# Side-chain replacements in a minibinder against a Thermaceae SCP domain-containing protein

A surface that mixes charged and nonpolar groups poses a chemical problem: a binder must displace water from it while compensating any polar group it buries. The target here, an SCP domain-containing protein from Thermaceae, presents such a site, with arginines and histidines alongside aromatic, methionine and proline side chains. The starting design is a helical minibinder of 93 residues that meets it through helices 3 and 4.

Target sequence: MVLGFSAAMAQPTVQLESQVLSLINEARASGVACRGGGGGVPLPPLRYDATLAQAARGHALNMGRYGFMSHYFQGVGPRVRVARAGYGYLRMSEIIFKGRSSDPARAVRWWLRSPPHCRAIMNPYYTEFGAGLSRVGNAWAVVLAQPH

Starting binder sequence: DEEEEEIKKRIKELKKAVKEVAKAFKEKGVDTKEVEKMLKMFLKSVKKGLMSIDDANFPMMEHLLLLAFEAEEDGVDAKEVEEIEDLILKKFM

Co-folded model of the target and the binder:
């Protein structure tokens, strides 16, 4: 028997981060077509990478703590954060979302509706993923990458 | 010099793009104060040399797209939101 109450706000942050990966991989598997072009072809799932998640989580916590939504914090962007975390990449994108709730489905729905974010998710070169959530401020950061 | 004049031109283009999009939002009853404040903040940083104009363009687009997403959640008609989203993408991409 499955209890029918929403546990999203009660779930550990890492479980919500895992749900974002699952939803992104569902979109990739179904070949989501992006508005304005891109996507439309089923893709292999992205693999979780702990180093990317570390970089993503650090930035999500800053966005939540300091109340901003930007790829840059104190002049430092996602490429520097990922490199400082020790991840070597050929290509990467960061996608971010700061919203009214920490709901993974809401974040993914916005990203898929937004063409540049949808194209990042549906980029066939990316094979690895890391996500971070700050429950304070409902801030998400996700890094998608092709490793060296 | 030529680089300074190119930056001024790109600032003018960004202001115009945001103003046109903000007008479209206002016609649908959407409050644009926060995105207009954000534009002012970014332009101040660009003029002081603390941020490149390219560093301002993409986050402006992201925040305008987020405003459109929230507008639909707040009850603005989905087709009208899509038209605003098309305008944003035309101006910024």
């Amino acid at each position: 028997m499955v209890l029918g109450f929403s546990a999203a706000m009660a779930q550990p942050t890492v479980q919500l981060e895992s749900q974002v990966l699952s939803l992104i991989n569902e979109a990739r598997a179904s070949g989501v077509a992006c508005r304005g072009g891109g996507g439309g072809v089923p893709l292999p799932p992205l693999r979780y990478d702990a180093t990317l998640a570390q970089a993503a989580r650090g930035h999500a916590l800053n966005m939540g703590r300091y109340g901003f939504m930007s790829h840059y914090f104190q002049g430092v962007g996602p490429r520097v954060r990922v490199a400082r975390a020790g991840y070597g990449y050929l290509r990467m994108s960061e996608i971010i979302f700061k919203g009214r709730s920490s709901d993974p489905a809401r974040a993914v729905r916005w990203w898929l509706r937004s063409p540049p974010h949808c194209r990042a998710i549906m980029n066939p070169y990316y094979t690895e993923f890391g996500a971070g959530l700050s429950r304070v401020g409902n801030a998400w950061a996700v890094v998608l990458a092709q490793p060296h | 010099d030529e680089e300074e004049e190119e930056i001024k031109k790109r600032i003018k283009e960004l202001k115009k793009a945001v103003k046109e999009v903000a007008k479209a939002f206002k016609e649908k009853g959407v409050d644009t104060k926060e995105v207009e404040k954000m534009l002012k903040m970014f332009l101040k940083s660009v003029k002081k040399g603390l941020m490149s104009i390219d560093d301002a363009n993409f986050p402006m687009m992201e925040h305008l797209l987020l405003l459109a997403f929230e507008a639909e959640e707040d009850g603005v008609d989905a087709k009208e939101v899509e038209e605003i989203e098309d305008l944003i993408l035309k101006k910024f991409m």

All structures and binding effects described here come from computation, not experiment. Each trial modifies the parent, meaning the best design so far, and is judged against it. Replacements are always in the binder and are carried forward only if predicted binding improves.

## Trial 1. M61R

Binder M61, in helix 3, rests against target P116. Replacing it with arginine reduces predicted binding. R61 still reaches the proline, but binder E62 loses its hydrogen bond to target H117, and binder F58 leaves target H71. A charged side chain may suit this nonpolar ring less well and disturb its neighbours.

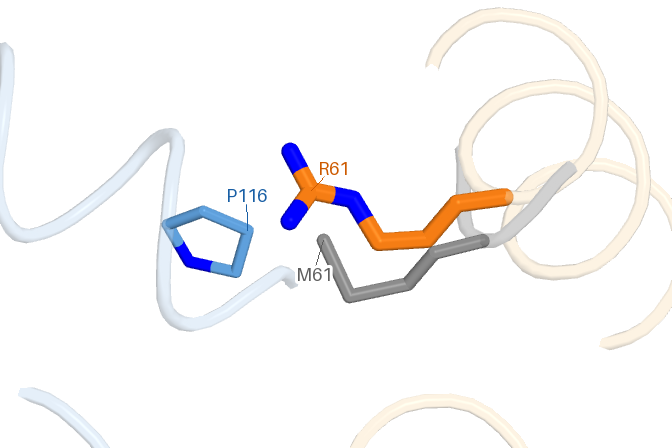
M61R beside target P116, with the old side chain in gray, the new one in orange and the target in blue. Each close-up shows one of several predicted models, with close polar atoms joined by dashes; the discussion ignores those that don't recur across predictions.

## Trial 2. H63N

In helix 3, binder H63 lies against target M69 and hydrogen-bonds to its backbone. The asparagine variant is a poorer predicted binder. N63 only grazes M69, which suggests that the smaller amide cannot reproduce the reach and fit of the histidine ring.

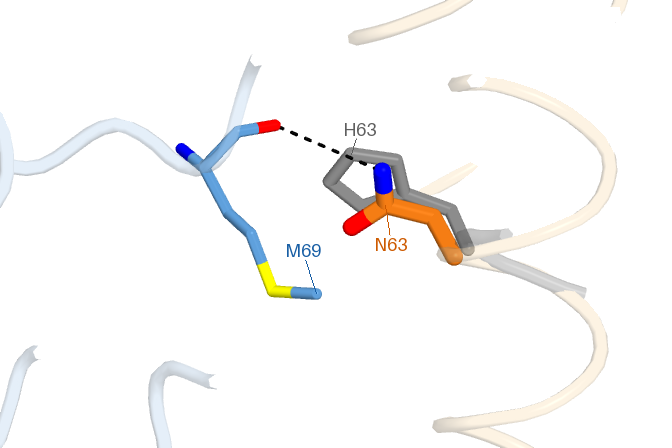
H63N beside target M69.

## Trial 3. L66P

Proline replaces binder L66, a helix 3 residue nestled among target M69, F97 and W110. Predicted binding is sharply reduced, and the model cannot place the binder reliably. Proline probably distorts the helix, since it lacks a backbone amide hydrogen, while also removing leucine's hydrophobic contact.

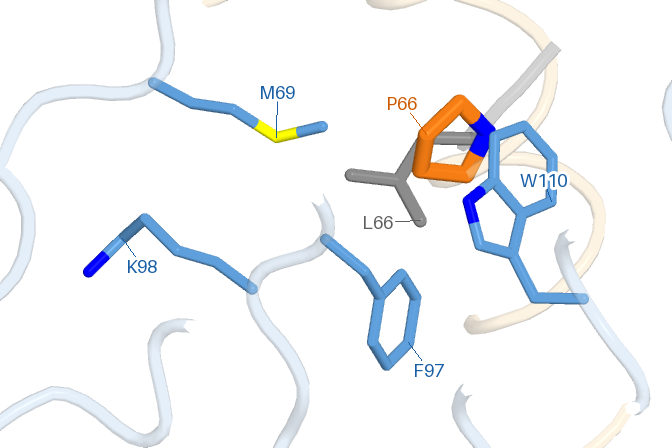
L66P with target M69, F97, K98 and W110.

## Trial 4. F69K

Binder F69, a turn further along helix 3, lays its ring against target R106, R109 and W110. With lysine here, the predicted effect is strongly negative. No dependable bound arrangement emerges. The likely cause is the loss of an aromatic surface combined with a new positive charge among arginines.

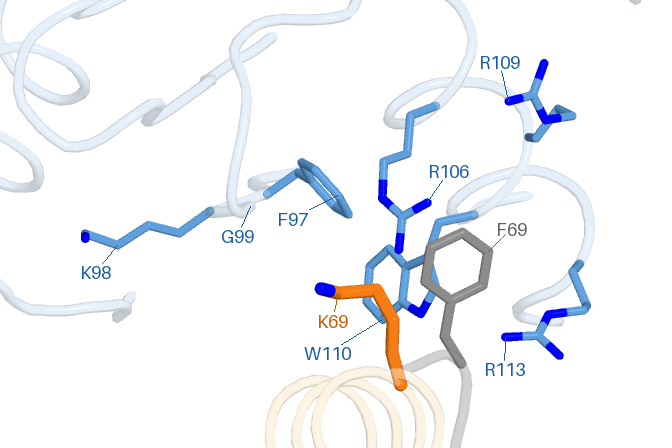
F69K with nearby target residues, including F97, R106, R109 and W110.

## Trial 5. E85D

This replacement shortens binder E85 in helix 4, which forms salt bridges with target R35 and R113. Predicted binding is essentially unchanged, so the parent stays. D85 keeps both partners, probably because the flexible arginines can adjust to a shorter acid.

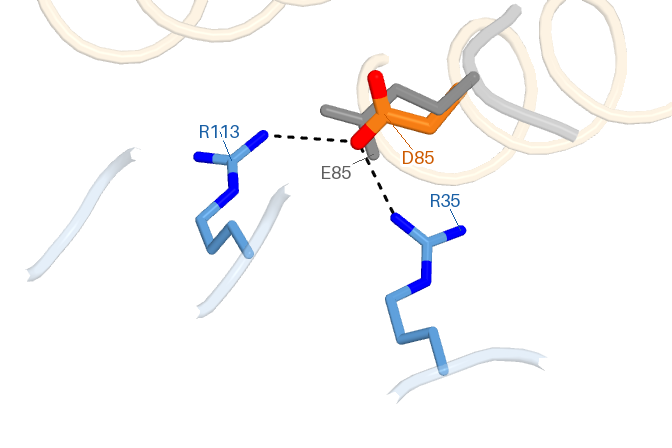
E85D with target R35 and R113.

## Trial 6. F69Q

Glutamine takes the place of the binder ring that contacts target R106, R109 and W110. The result is a poorer predicted binder. Q69 lies against target F97 and W110 but gives up the arginine contacts, and binder E73 loses its salt bridge to target R100. The penalty is smaller than with lysine, consistent with a neutral amide sacrificing the ring without adding repulsion.

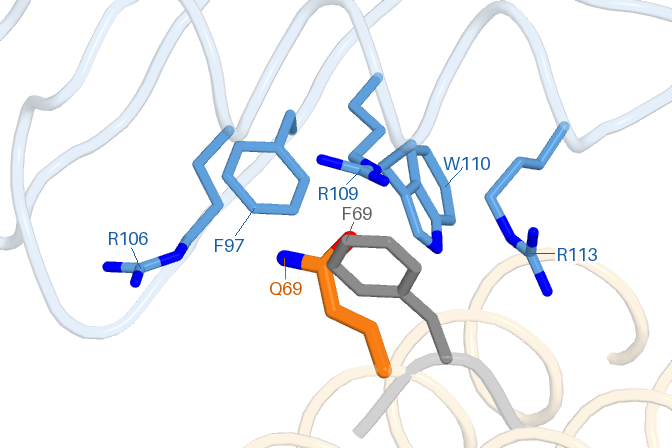
F69Q with target F97, R106, R109, W110 and R113.

## Trial 7. E72S

Binder E72, in helix 3, pairs with target R113. Serine leaves predicted binding about where it was and is not retained. S72 makes no lasting contact, while binder E73 exchanges target R100 for R109. The original salt bridge appears dispensable, perhaps because binder E85 also engages R113.

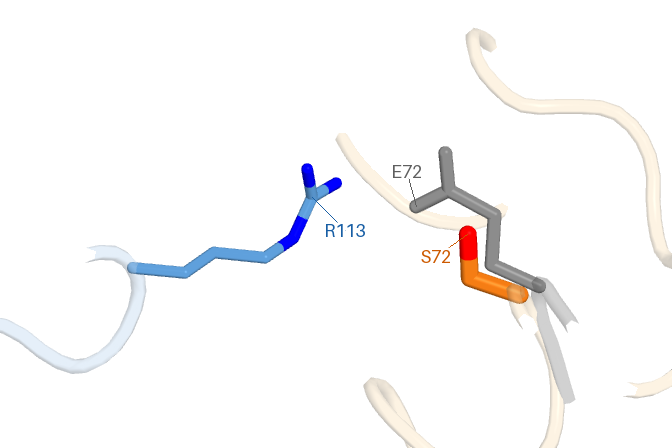
E72S beside target R113.

## Trial 8. E82D

In helix 4, binder E82 makes only glancing contact with target R35. Shortening it to aspartate has a negative predicted effect. D82 gains a salt bridge to target R113 and binder L65 settles against target W110, whereas binder E70 loses contact with target R100. These mixed changes do not clearly explain the decline.

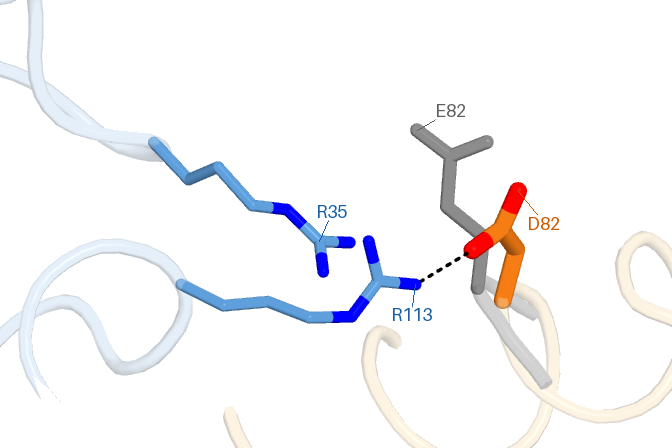
E82D with target R35 and R113.

## Trial 9. L65D+F69T

Two helix 3 residues change together: binder L65, which brushes target W110 and S114, and binder F69, which contacts target R106, R109 and W110. Predicted binding is greatly reduced, and the modelled complex is too uncertain to show contacts. Losing nonpolar bulk near the tryptophan is a plausible cause, but the share of each replacement is unknown.

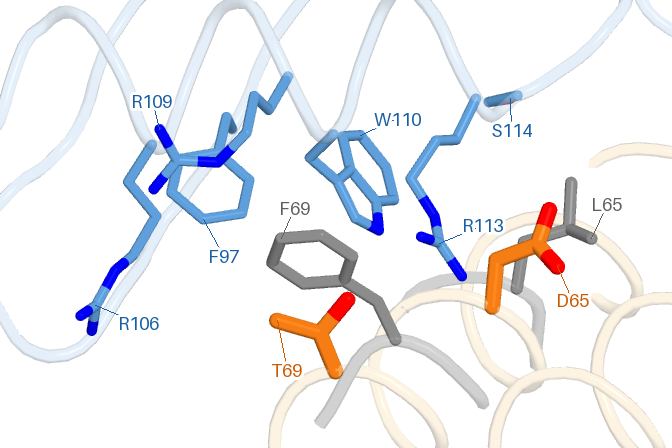
L65D+F69T with nearby target residues, including R106, R109, W110 and S114.

## Trial 10. H63I

Isoleucine replaces the binder histidine that touches target M69 and hydrogen-bonds to its backbone. Predicted binding is reduced. I63 finds no stable partner, and the salt bridge from binder E73 to target R100 disappears. Neither a small amide nor a branched hydrocarbon substitutes for histidine, so its combination of shape and polarity may matter in this parent.

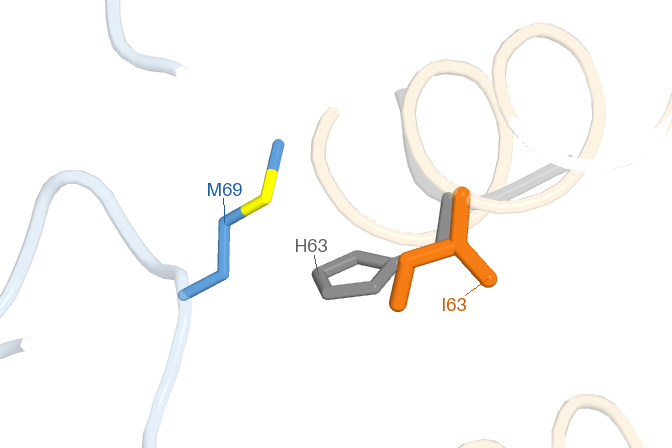
H63I beside target M69.

## Trial 11. F58S

Binder F58, in helix 3, leans on target H71 and P116. The serine variant is about as good a predicted binder as the parent, which is kept. S58 has no persistent contact, and binder E62 and H63 lose their hydrogen bonds to target H71 and M69, respectively. New packing may compensate: binder E73, L89 and M93 meet target R106, R35 and P115, in that order.

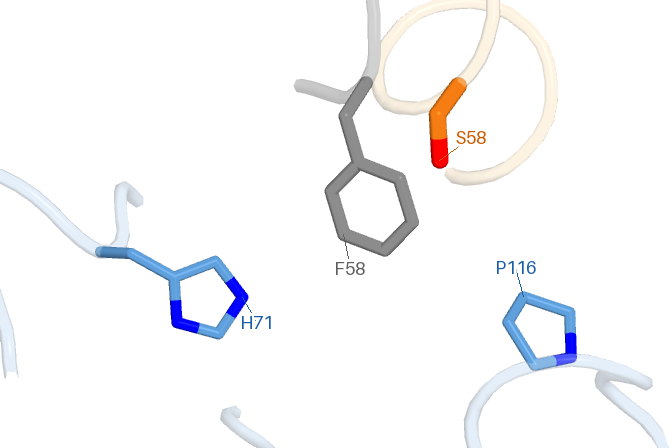
F58S with target H71 and P116.

## Trial 12. L66E+D86S

Binder L66 sits against target M69, F97 and W110, while binder D86, in helix 4, forms a salt bridge with target R35. Replacing both yields a far poorer predicted binder, with no trustworthy bound geometry. Burying a carboxylate in the nonpolar patch is probably costly, although the lost acid at position 86 may also contribute.

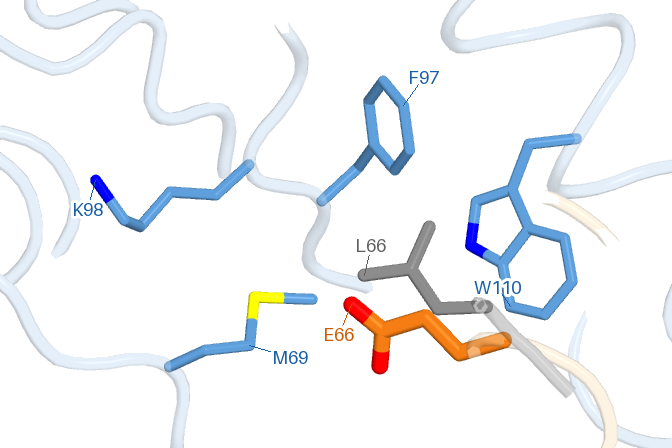
L66E with target M69, F97, K98 and W110.

## Trial 13. E70Q+E73V

This pair neutralizes two helix 3 acids: binder E70, which lies along target R100, and binder E73, which forms salt bridges with target R100 and R106. The predicted effect is negative. Q70 hydrogen-bonds to R100, but V73 scarcely reaches R106. Weaker charge complementarity is the likely reason, though neither replacement is tested alone.

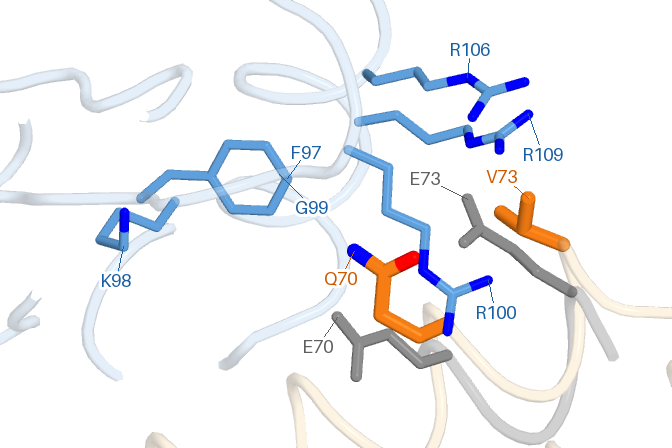
E70Q+E73V with nearby target residues, including R100, R106 and R109.

## Trial 14. E62D

Binder E62, in helix 3, hydrogen-bonds to target H71 and H117 and rests against the latter. With aspartate, predicted binding is improved, and this variant becomes the parent.

D62 contacts target W110 and hydrogen-bonds to target S114. Binder L65, E73 and M93 gain packing against target W110, R106 and P115, respectively. The shorter acid may let the helix seat more closely. Binder F58 parts from target H71 and binder H63 from target M69, so those contacts appear unnecessary in this arrangement.

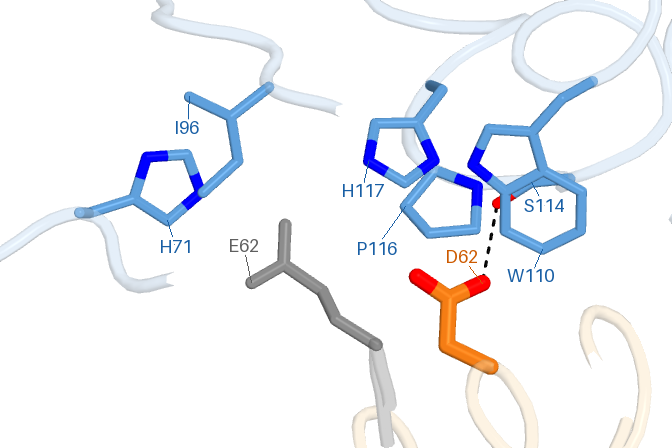
E62D with nearby target residues, including H71, W110, S114 and H117.

## Trial 15. D74R

Arginine reverses the charge of binder D74, a helix 3 residue paired with target R100. Predicted binding falls steeply. R74 puts a positive charge close to R100, and binder E70 and E73 also lose their hold on that residue. Repulsion probably disrupts the surrounding acidic cluster as well as the original salt bridge.

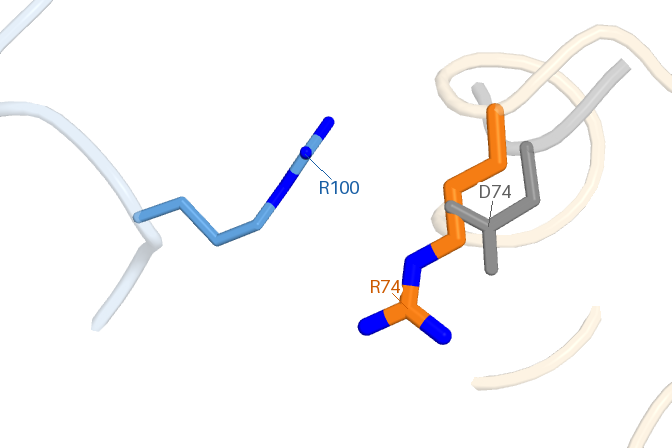
D74R beside target R100.

## Trial 16. P59D

Binder P59, in helix 3, has no consistent contact with the target. The aspartate variant is a better predicted binder, so P59D joins E62D in the parent.

D59 lies against target S70 and hydrogen-bonds to it and to the backbone of target H71. Binder F42 also reaches S70, and binder D55 touches and hydrogen-bonds to target Y72. Engaging this loop apparently outweighs the contacts that binder D62, L65 and F69 lose with target S114, W110 and R109, respectively. Removing a proline from the helix may help too.

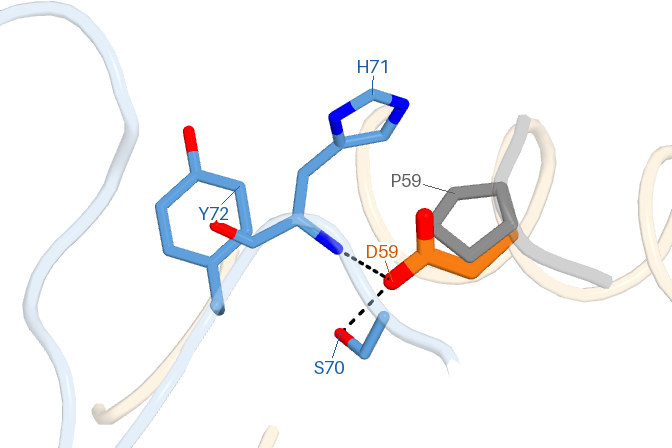
P59D with target S70, H71 and Y72, the old binder superimposed on the new pose.

## Trial 17. E85S

Serine removes the helix 4 charge that links binder E85 to target R35 and R113. The predicted effect is neutral, and the parent keeps glutamate. S85 does not engage the target. Since both aspartate and serine are tolerated, these salt bridges seem to add little, possibly because water competes for them.

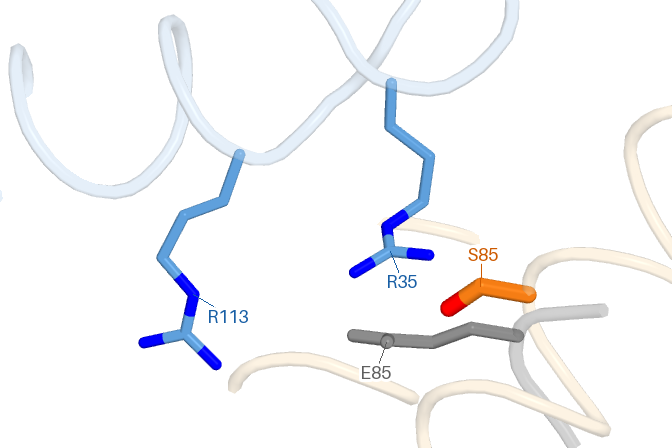
E85S with target R35 and R113.

## Trial 18. M38Q+D55G

Binder M38, in helix 2, has no regular target partner, whereas binder D55, in helix 3, touches and hydrogen-bonds to target Y72. Together the replacements improve predicted binding, and both are carried forward.

Q38 remains without a partner and G55 only skims Y72, but binder L50 gains a backbone-to-backbone hydrogen bond with target G75. Glycine may make room for the two loops to approach, although the gain cannot be assigned to either replacement alone.

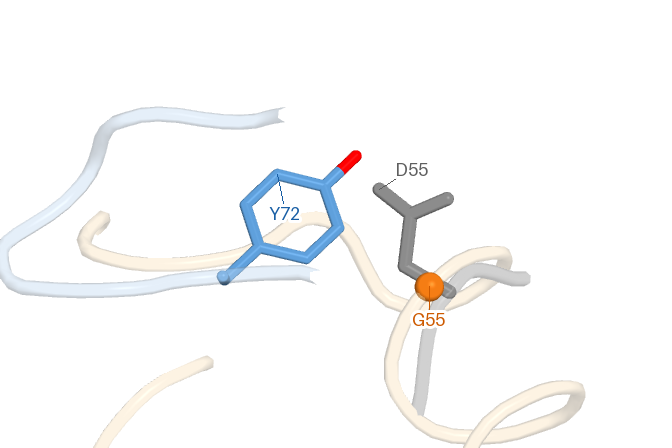
D55G beside target Y72.

## The final design and what the target wants

The best design is M38Q+D55G+P59D+E62D. It is a far better predicted binder than the starting design, and its interface is modelled with confidence. In this complex, binder D62 contacts target W110 and hydrogen-bonds to target H117, and binder H63 again engages target M69.

Final binder sequence: DEEEEEIKKRIKELKKAVKEVAKAFKEKGVDTKEVEKQLKMFLKSVKKGLMSIDGANFDMMDHLLLLAFEAEEDGVDAKEVEEIEDLILKKFM

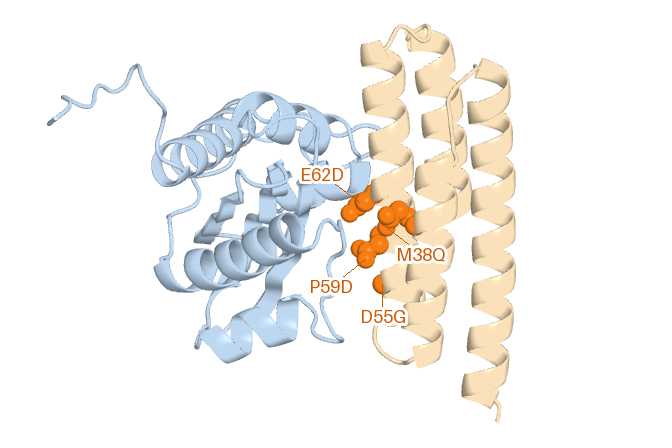
The whole final complex, with the target in pale blue, the binder in pale orange and side chains that differ from the start as orange spheres.

The predictions favor a helix with a hydrophobic centre: leucine at binder position 66 against target M69, F97 and W110, and phenylalanine at 69 against target W110 and R106. Nearby, binder M61 and H63 are preferred to the alternatives tried. Binder acids at 70, 73 and 74 complement target R100 and R106, with the clearest single-replacement evidence at 74.

At the other end of the helix, the predictions favor short acids: aspartate at binder position 62, near target W110 and H117, and at 59, where it can hydrogen-bond to target S70 and the H71 backbone. Binder Q38 and G55 are supported only as a pair. Binder positions 58, 72 and 85 each tolerate serine, so a visible contact is not necessarily an important one.

The changes to avoid, according to the predictions, are proline or polar side chains in the hydrophobic centre, loss of the acids facing target R100 and R106, and positive charge at binder positions 61, 69 or 74. A new salt bridge is not sufficient reason for a replacement, as E82D forms one and still reduces predicted binding.